# Nanobody changes against a BEN domain-containing protein

The target was a BEN domain-containing protein from Araneus ventricosus, possibly a single domain of it.

Target sequence: MELAPGIFIKKDQWLKIASSKTMTVSRLTRNLAVSLWGSETLKGRCVTGTACRRFKKNGIEAKRALTPIKVDAVQNGLRFWLSEHQKKEEQEVLKLASTSTVMKMLSDKIMDLSKQQKNNL

Starting nanobody, numbered sequentially rather than by an antibody scheme: QVQLQESGGGLVQAGGSLRLSCAASGSLYRFSSMGWYRQAPGKQRELVAVIFNRSTEYADSVKGRFTISRDNAKNTVYLQMDSLRPEDTAVYYCNAVKFSLDRESYWGQGTQVTVSS

This is the structural model for those sequences.
Amino acid sequence: MELAPGIFIKKDQWLKIASSKTMTVSRLTRNLAVSLWGSETLKGRCVTGTACRRFKKNGIEAKRALTPIKVDAVQNGLRFWLSEHQKKEEQEVLKLASTSTVMKMLSDKIMDLSKQQKNNL
Amino acid sequence: QVQLQESGGGLVQAGGSLRLSCAASGSLYRFSSMGWYRQAPGKQRELVAVIFNRSTEYADSVKGRFTISRDNAKNTVYLQMDSLRPEDTAVYYCNAVKFSLDRESYWGQGTQVTVSS
């Protein structure tokens, strides 16, 4: 299954996600982020803008922003799941998988990985 | 079930500009990408530009001259073509790729662009 050009997830992996009764927008976003980047790579990234610059200013090696096409893959996966598996209407899909919502959840996942207690999946 | 309608093609002198439009019959959020391809007589169809949610890519031959953009409220993708050259003469096709378990690709009927010297 191609979530974005050159960015794939196995069809059977996706179908397991779609059949999960406890899957949420937040859990799906976090699972996709780990699948697309990996936990160690995510720890070294920032979402955008000012946060990336602050790490550079503090003498910490500059953090790279999340790869835009992989962010697209996360957002596309959420939109597909909401519309095709959760049967949400278009306006609700656009709201629940908005750019600001996706970026917030990705930022929260990156911060949570710094705590290490959340690496037990 | 998705229809793509191109417009804005025509005849233009070298150095001129055109803006192509591609109106989709539905919301753009269902597509992983939208883009423009072109086919000159006797040549294979080639990628011109593609737009994703957060990035764009261009063929080397059009970089700096062409700009792809989209308006989600109008369900429309644009190709601004500046500094046109005779070698840009082709039929330009809109393309959209939908998310699905199997890849689904949609094409417009094409719009002719002719650049005279």

All structures and changes in binding described here were computed, not measured.

## Step 1: S32A

The binder's S32, in CDR1, lay at the fringe of target L3, P5 and N76. Replacing it with alanine was predicted to impair binding, and the starting design remained the running best. The variant could not be placed reliably on the target, and the serine's faint contacts did not explain why.

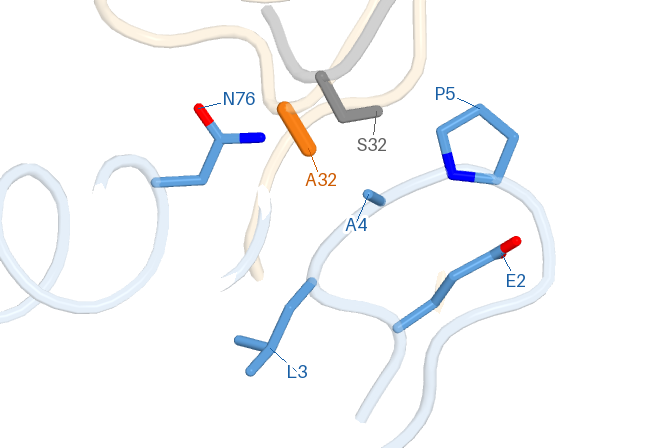
S32A near target L3, P5 and N76, with the old side chain gray, the new one orange and target residues blue. Dashes in these pictures mark polar contacts in a single prediction; the text counts only contacts that most of the models share.

## Step 2: S27D

S27 in CDR1 formed a hydrogen bond with E90, on a target helix. With aspartate there, the modelled interaction got weaker, and the change was dropped. No dependable pose emerged. Aspartate probably faced repulsion from E90, to which serine could donate a hydrogen bond.

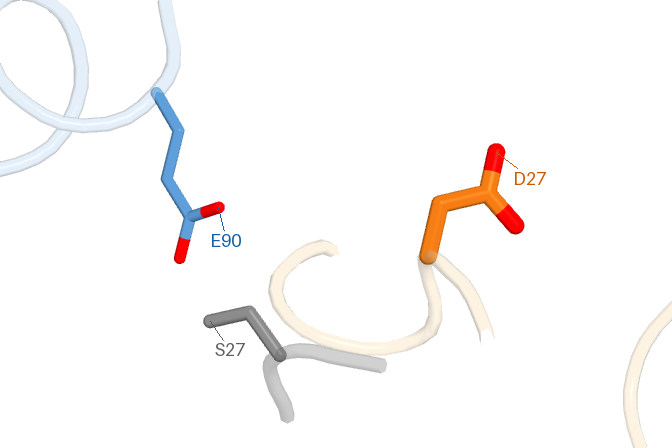
S27D beside target E90, with the variant overlaid on the earlier design's pose.

## Step 3: S55R

S55 in CDR2 only grazed target P68 and D72. Arginine left predicted binding essentially unchanged and was not kept. It brushed target I69 and D72 without forming a salt bridge. Binder Y29 traded target L94 for S83, while binder N53 lost its backbone hydrogen bond to D72 and R54 left target V71. The added charge apparently found no firm partner.

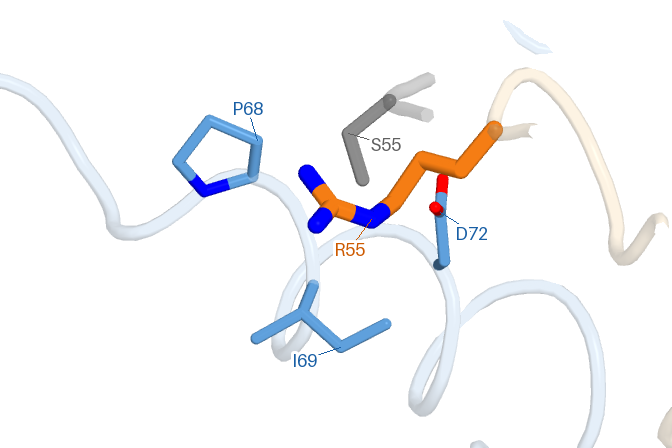
S55R with target P68, I69 and D72.

## Step 4: F52R

F52 in CDR2 rested against the target's loop residue P5 and helical I69. The arginine variant was inferior by the score and was set aside. Its placement was uncertain, but these two nonpolar partners likely suited an aromatic ring better than a flexible, charged chain.

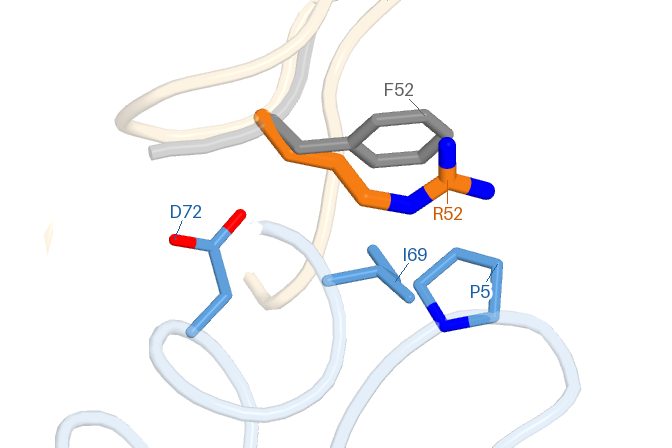
F52R near target P5, I69 and D72, with the variant superimposed on the earlier design's pose.

## Step 5: Y29F and L101R

Y29 in CDR1 lay against target R79, E90, V93 and L94. L101 in CDR3 touched target M1 and made a backbone hydrogen bond to K11. Together the changes had a negative predicted effect, and neither was kept. The binding mode was unresolved. Losing the tyrosine hydroxyl or placing a positive charge near K11 could each have been responsible.

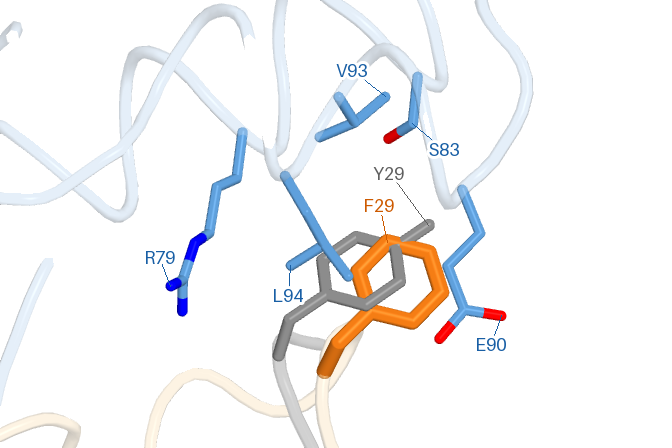
Y29F among target R79, S83, E90, V93 and L94.

## Step 6: S55G

This change removed the CDR2 side chain that skimmed target P68 and D72. Predicted binding was about the same, so the running best stood. Glycine made no lasting target contact, and binder N53 lost its hydrogen bond to target Q75. As in step 3, the serine appeared to contribute little in this design.

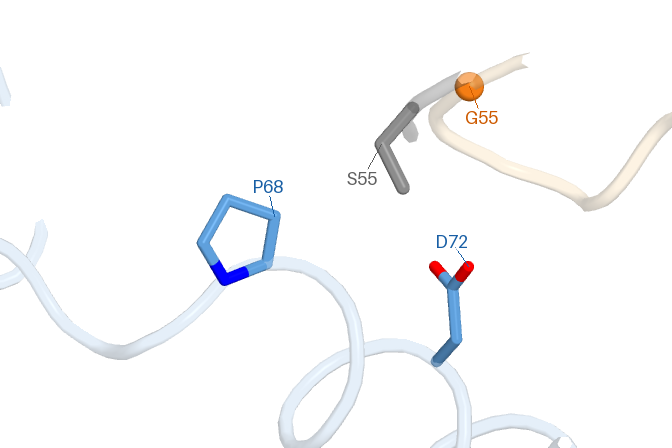
S55G near target P68 and D72.

## Step 7: N53T

N53 in CDR2 lay against a target helix, hydrogen bonding to Q75 and N76 and making a backbone hydrogen bond with D72. Threonine reduced predicted binding and was discarded. The model gave no trustworthy arrangement. A shorter, branched side chain probably could not reproduce the amide's hydrogen bonds.

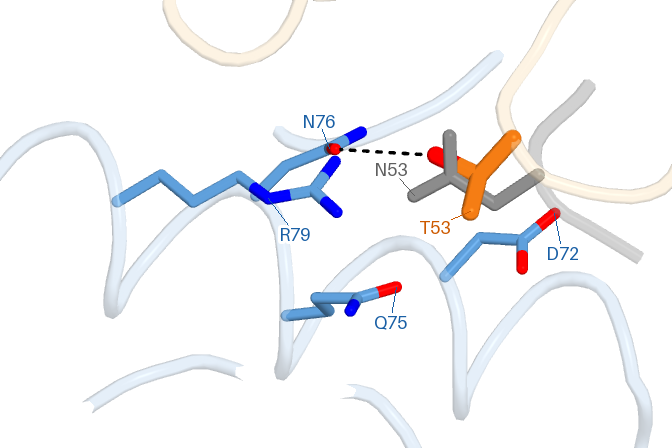
N53T facing target D72, Q75, N76 and R79.

## Step 8: F99L

F99 in CDR3 sat against N76 and F80 on the same target helix. Leucine was predicted to improve binding, and this variant became the running best. L99 kept both contacts and added L3 on a target strand, although binder R54 lost touch with target V71. The smaller, more flexible side chain seemed to fit better between strand and helix.

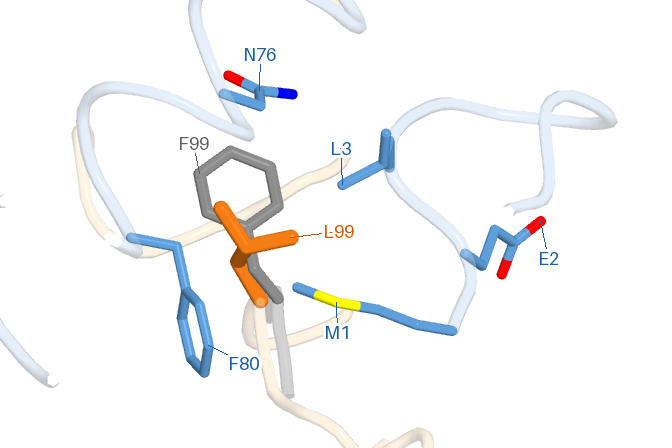
F99L with target L3, N76 and F80.

## Step 9: S33N and L99K

S33 in CDR1 made slight contact with target P5, while L99 nestled against target L3, N76 and F80. With both replaced, the modelled interaction got much weaker, and the pair was dropped. No reliable complex was predicted. Lysine's charge in a largely hydrophobic site was a plausible cause, but asparagine might also have crowded P5.

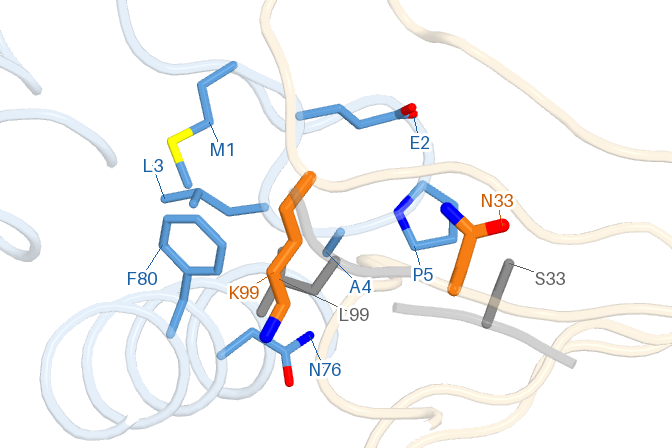
L99K and S33N with target L3, P5, N76 and F80.

## Step 10: L99Y

Here only L99 was changed, at its site among target L3, N76 and F80. The predicted effect was strongly negative, so leucine stayed. The variant had no well-defined pose. Since phenylalanine had been accommodated, ring size alone seemed an incomplete explanation, and tyrosine's hydroxyl may have lacked room or a partner.

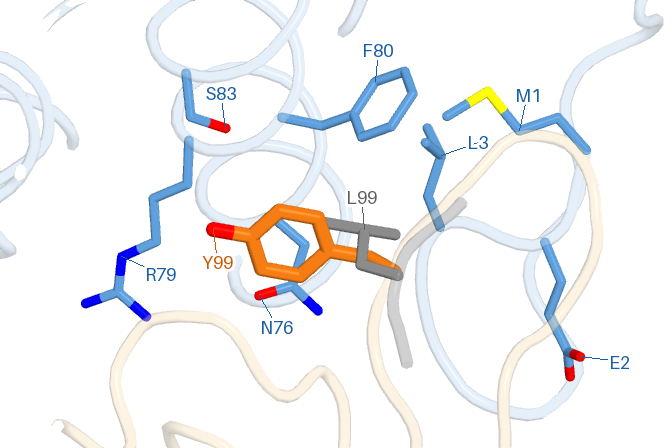
L99Y among target L3, N76, R79 and F80.

## Step 11: Y29K

The ring of binder Y29 spanned target R79, E90, V93 and L94. Lysine sharply reduced predicted binding and was not carried forward. The nanobody's position became uncertain. Any attraction to E90 probably failed to offset the loss of broad packing and the placing of a positive charge near R79.

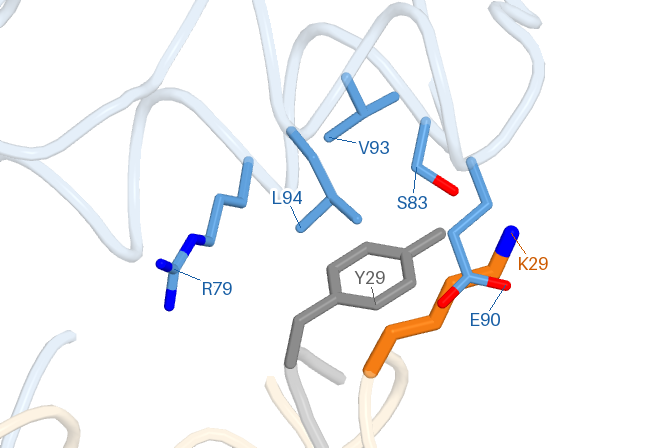
Y29K with target R79, E90, V93 and L94.

## Step 12: S32A and S55N

In the running best, S32 lightly touched target L3, P5 and N76, and S55 now hydrogen bonded to target D72. The double variant was superior by the score and became the running best. A32 additionally skimmed target E2 and A4, and N55 kept the bond to D72. These small differences did not explain the gain. S32A alone had lowered predicted binding in step 1, before F99L, so its effect may depend on context, and neither change could be credited separately.

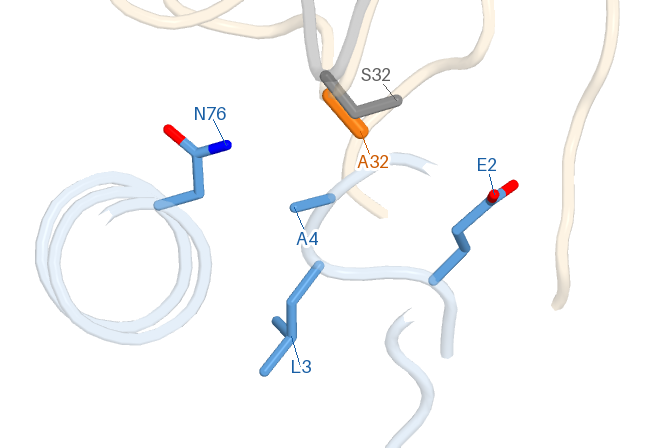
S32A beside target E2, L3, A4 and N76.

## Step 13: R30I

R30 in CDR1 formed a salt bridge with E84 on a target helix. Isoleucine was predicted to impair binding, and arginine was retained. I30 had no persistent target contact, although binder Y29 and F31 gained backbone hydrogen bonds with target R79. These apparently did not make up for the lost charge pair.

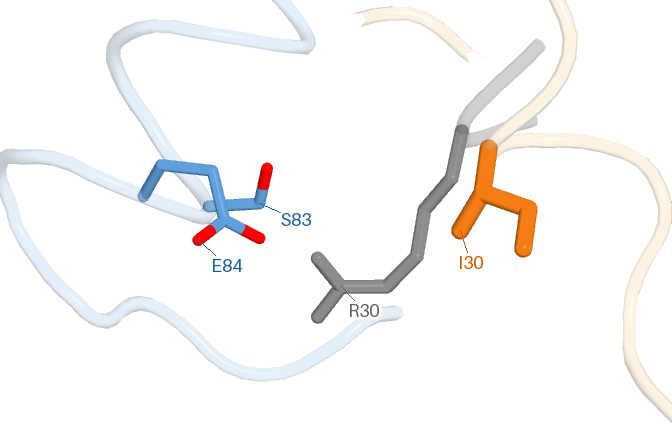
R30I near target S83 and E84.

## Step 14: F52Y and L99I

Binder F52 covered target P5 and I69, and L99 touched target L3, N76 and F80. The two changes made the modelled interaction weaker and were dropped. Y52 kept the same partners, but I99 no longer reached L3. The salt bridge from binder R30 to target E84 also disappeared, as did the packing of binder L101 against target F80. Isoleucine's branching near the backbone may have spoiled the fit, though a cost from tyrosine could not be excluded.

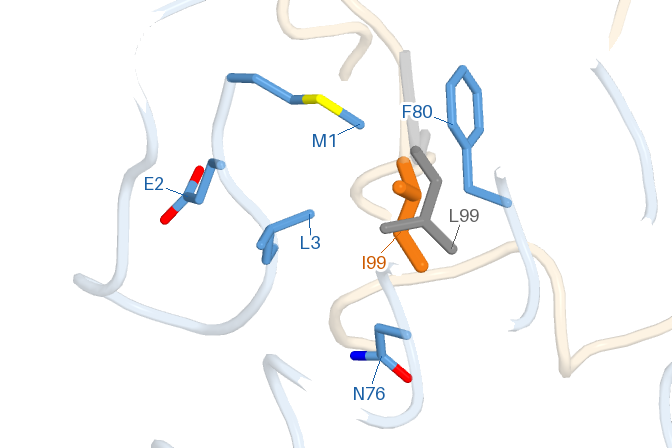
L99I with target L3, N76 and F80.

## Step 15: V97E

V97 in CDR3 made only glancing contact with target E2. The glutamate variant was far inferior by the score and was discarded. E97 held no stable target contact. In CDR2, N53 exchanged its hydrogen bond to target Q75 for bonds to R79 and the D72 backbone, and R54 gained a salt bridge with D72. Repulsion from E2 plausibly outweighed these gains.

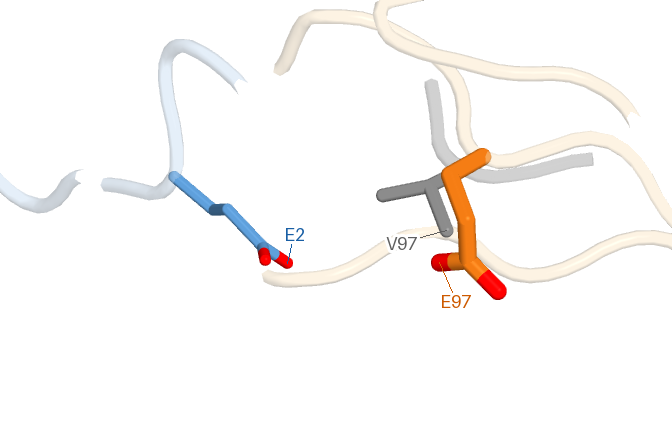
V97E near target E2.

## Step 16: L99Y and L101V

Binder L99 contacted target L3, N76 and F80, while L101 by now lay against target K11, W14, L15 and F80. Predicted binding was greatly reduced, and both leucines stayed. No convincing pose was found. L99Y alone had behaved similarly in step 10 and could account for the result, leaving the effect of the shorter valine unknown.

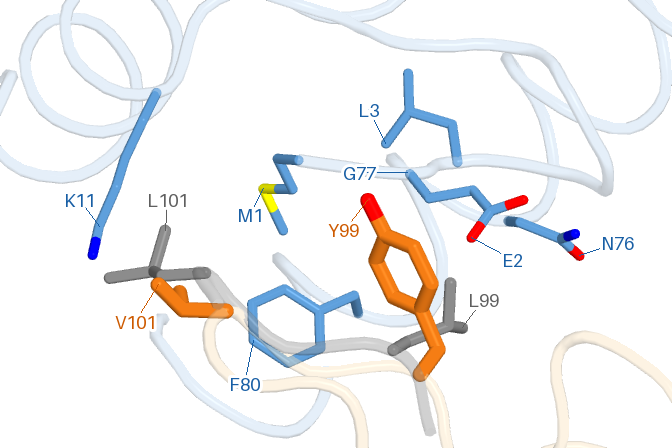
L99Y and L101V with target L3, K11, N76 and F80.

## Step 17: F52W

Tryptophan replaced the CDR2 phenylalanine that lay on target P5 and I69. The predicted effect was positive, making this the running best. W52 kept both contacts, extended onto target D72 and hydrogen bonded to it. Binder A32 also settled against target L3, and V97 against E2. The indole likely suited this mixed surface by offering a broad nonpolar face and a hydrogen bond donor.

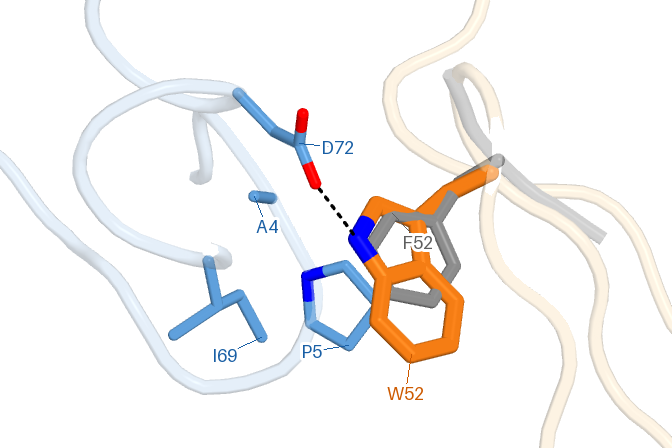
F52W with target A4, P5, I69 and D72.

## Step 18: D102Y

D102 in CDR3 formed a salt bridge with target K11. With tyrosine, predicted binding was roughly unchanged, and the running best was retained. Y102 only brushed K11, binder R103 lost its salt bridge to target E2, and binder L101 gained contact with target M1. Either the two charge pairs contributed little or the new packing compensated for them.

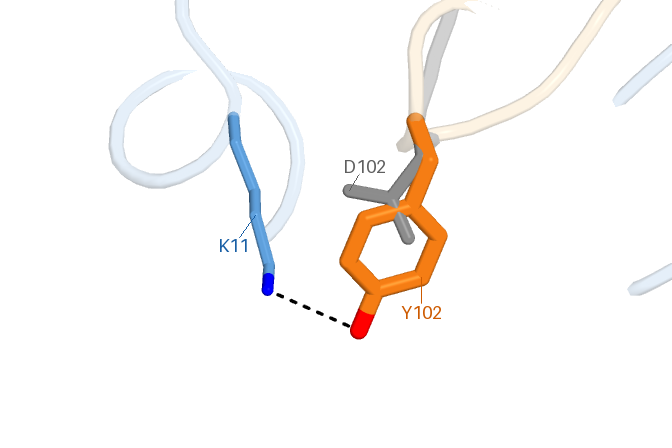
D102Y beside target K11.

## Step 19: W52F and L99I

Binder W52 touched target P5, I69 and D72 and hydrogen bonded to D72, while L99 met target L3, N76 and F80. The pair was predicted to impair binding severely and was not kept. F52 lost D72, and I99 again lost L3. Binder R30, A32 and V97 also lost their respective contacts with target E84, L3 and E2. Reversing step 17 probably explained part of the decline, and the losses shared with step 14 suggested that isoleucine added to it.

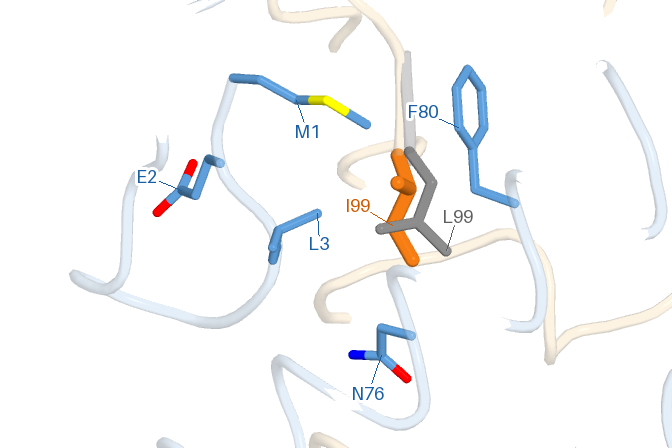
L99I among target E2, L3, N76 and F80.

## The resulting design

The best design overall came from step 17 and carried S32A, F52W, S55N and F99L. Its predicted binding was greatly improved over the start, and its interface was modelled with confidence.

Final sequence: QVQLQESGGGLVQAGGSLRLSCAASGSLYRFASMGWYRQAPGKQRELVAVIWNRNTEYADSVKGRFTISRDNAKNTVYLQMDSLRPEDTAVYYCNAVKLSLDRESYWGQGTQVTVSS

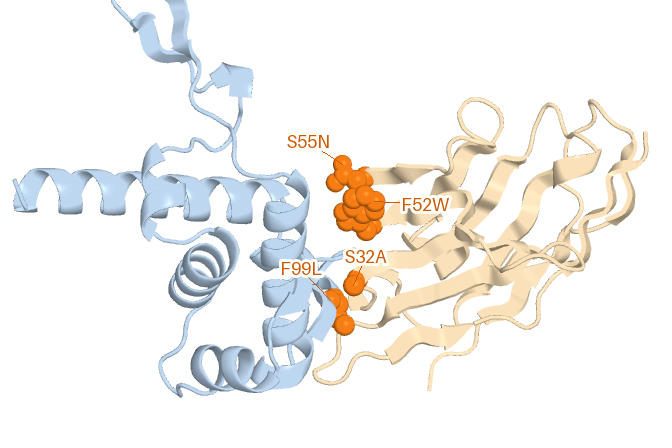
The whole final complex, with the target pale blue, the binder pale orange and side chains that differ from the start as orange spheres.

## What the predictions favored

The clearest gains came from fitting side chains to two patches. At binder position 99, the predictions favored leucine, bridging target L3 and F80 alongside N76. Tyrosine fared badly there, as did pairs containing lysine or isoleucine. At position 52 they favored tryptophan, covering target P5 and I69 while bonding to D72, and disfavored arginine.

Elsewhere they favored keeping binder Y29 across the target's R79, V93 and L94 patch, R30 paired with target E84, and the N53 amide bonded to target Q75 and N76. Binder L101 supplied hydrophobic packing against target W14, L15 and F80, though it was never changed alone. A32 and N55 were favored as a pair, while position 55 in the starting design and position 102 later on tolerated substitution.

On this acid-rimmed site, the predictions argued against carboxylates at binder positions 27 and 97, facing target E90 and E2. They favored the small hydrogen bond donor serine at 27 and the nonpolar valine at 97, and they disfavored replacing the packed aromatic rings with charged side chains.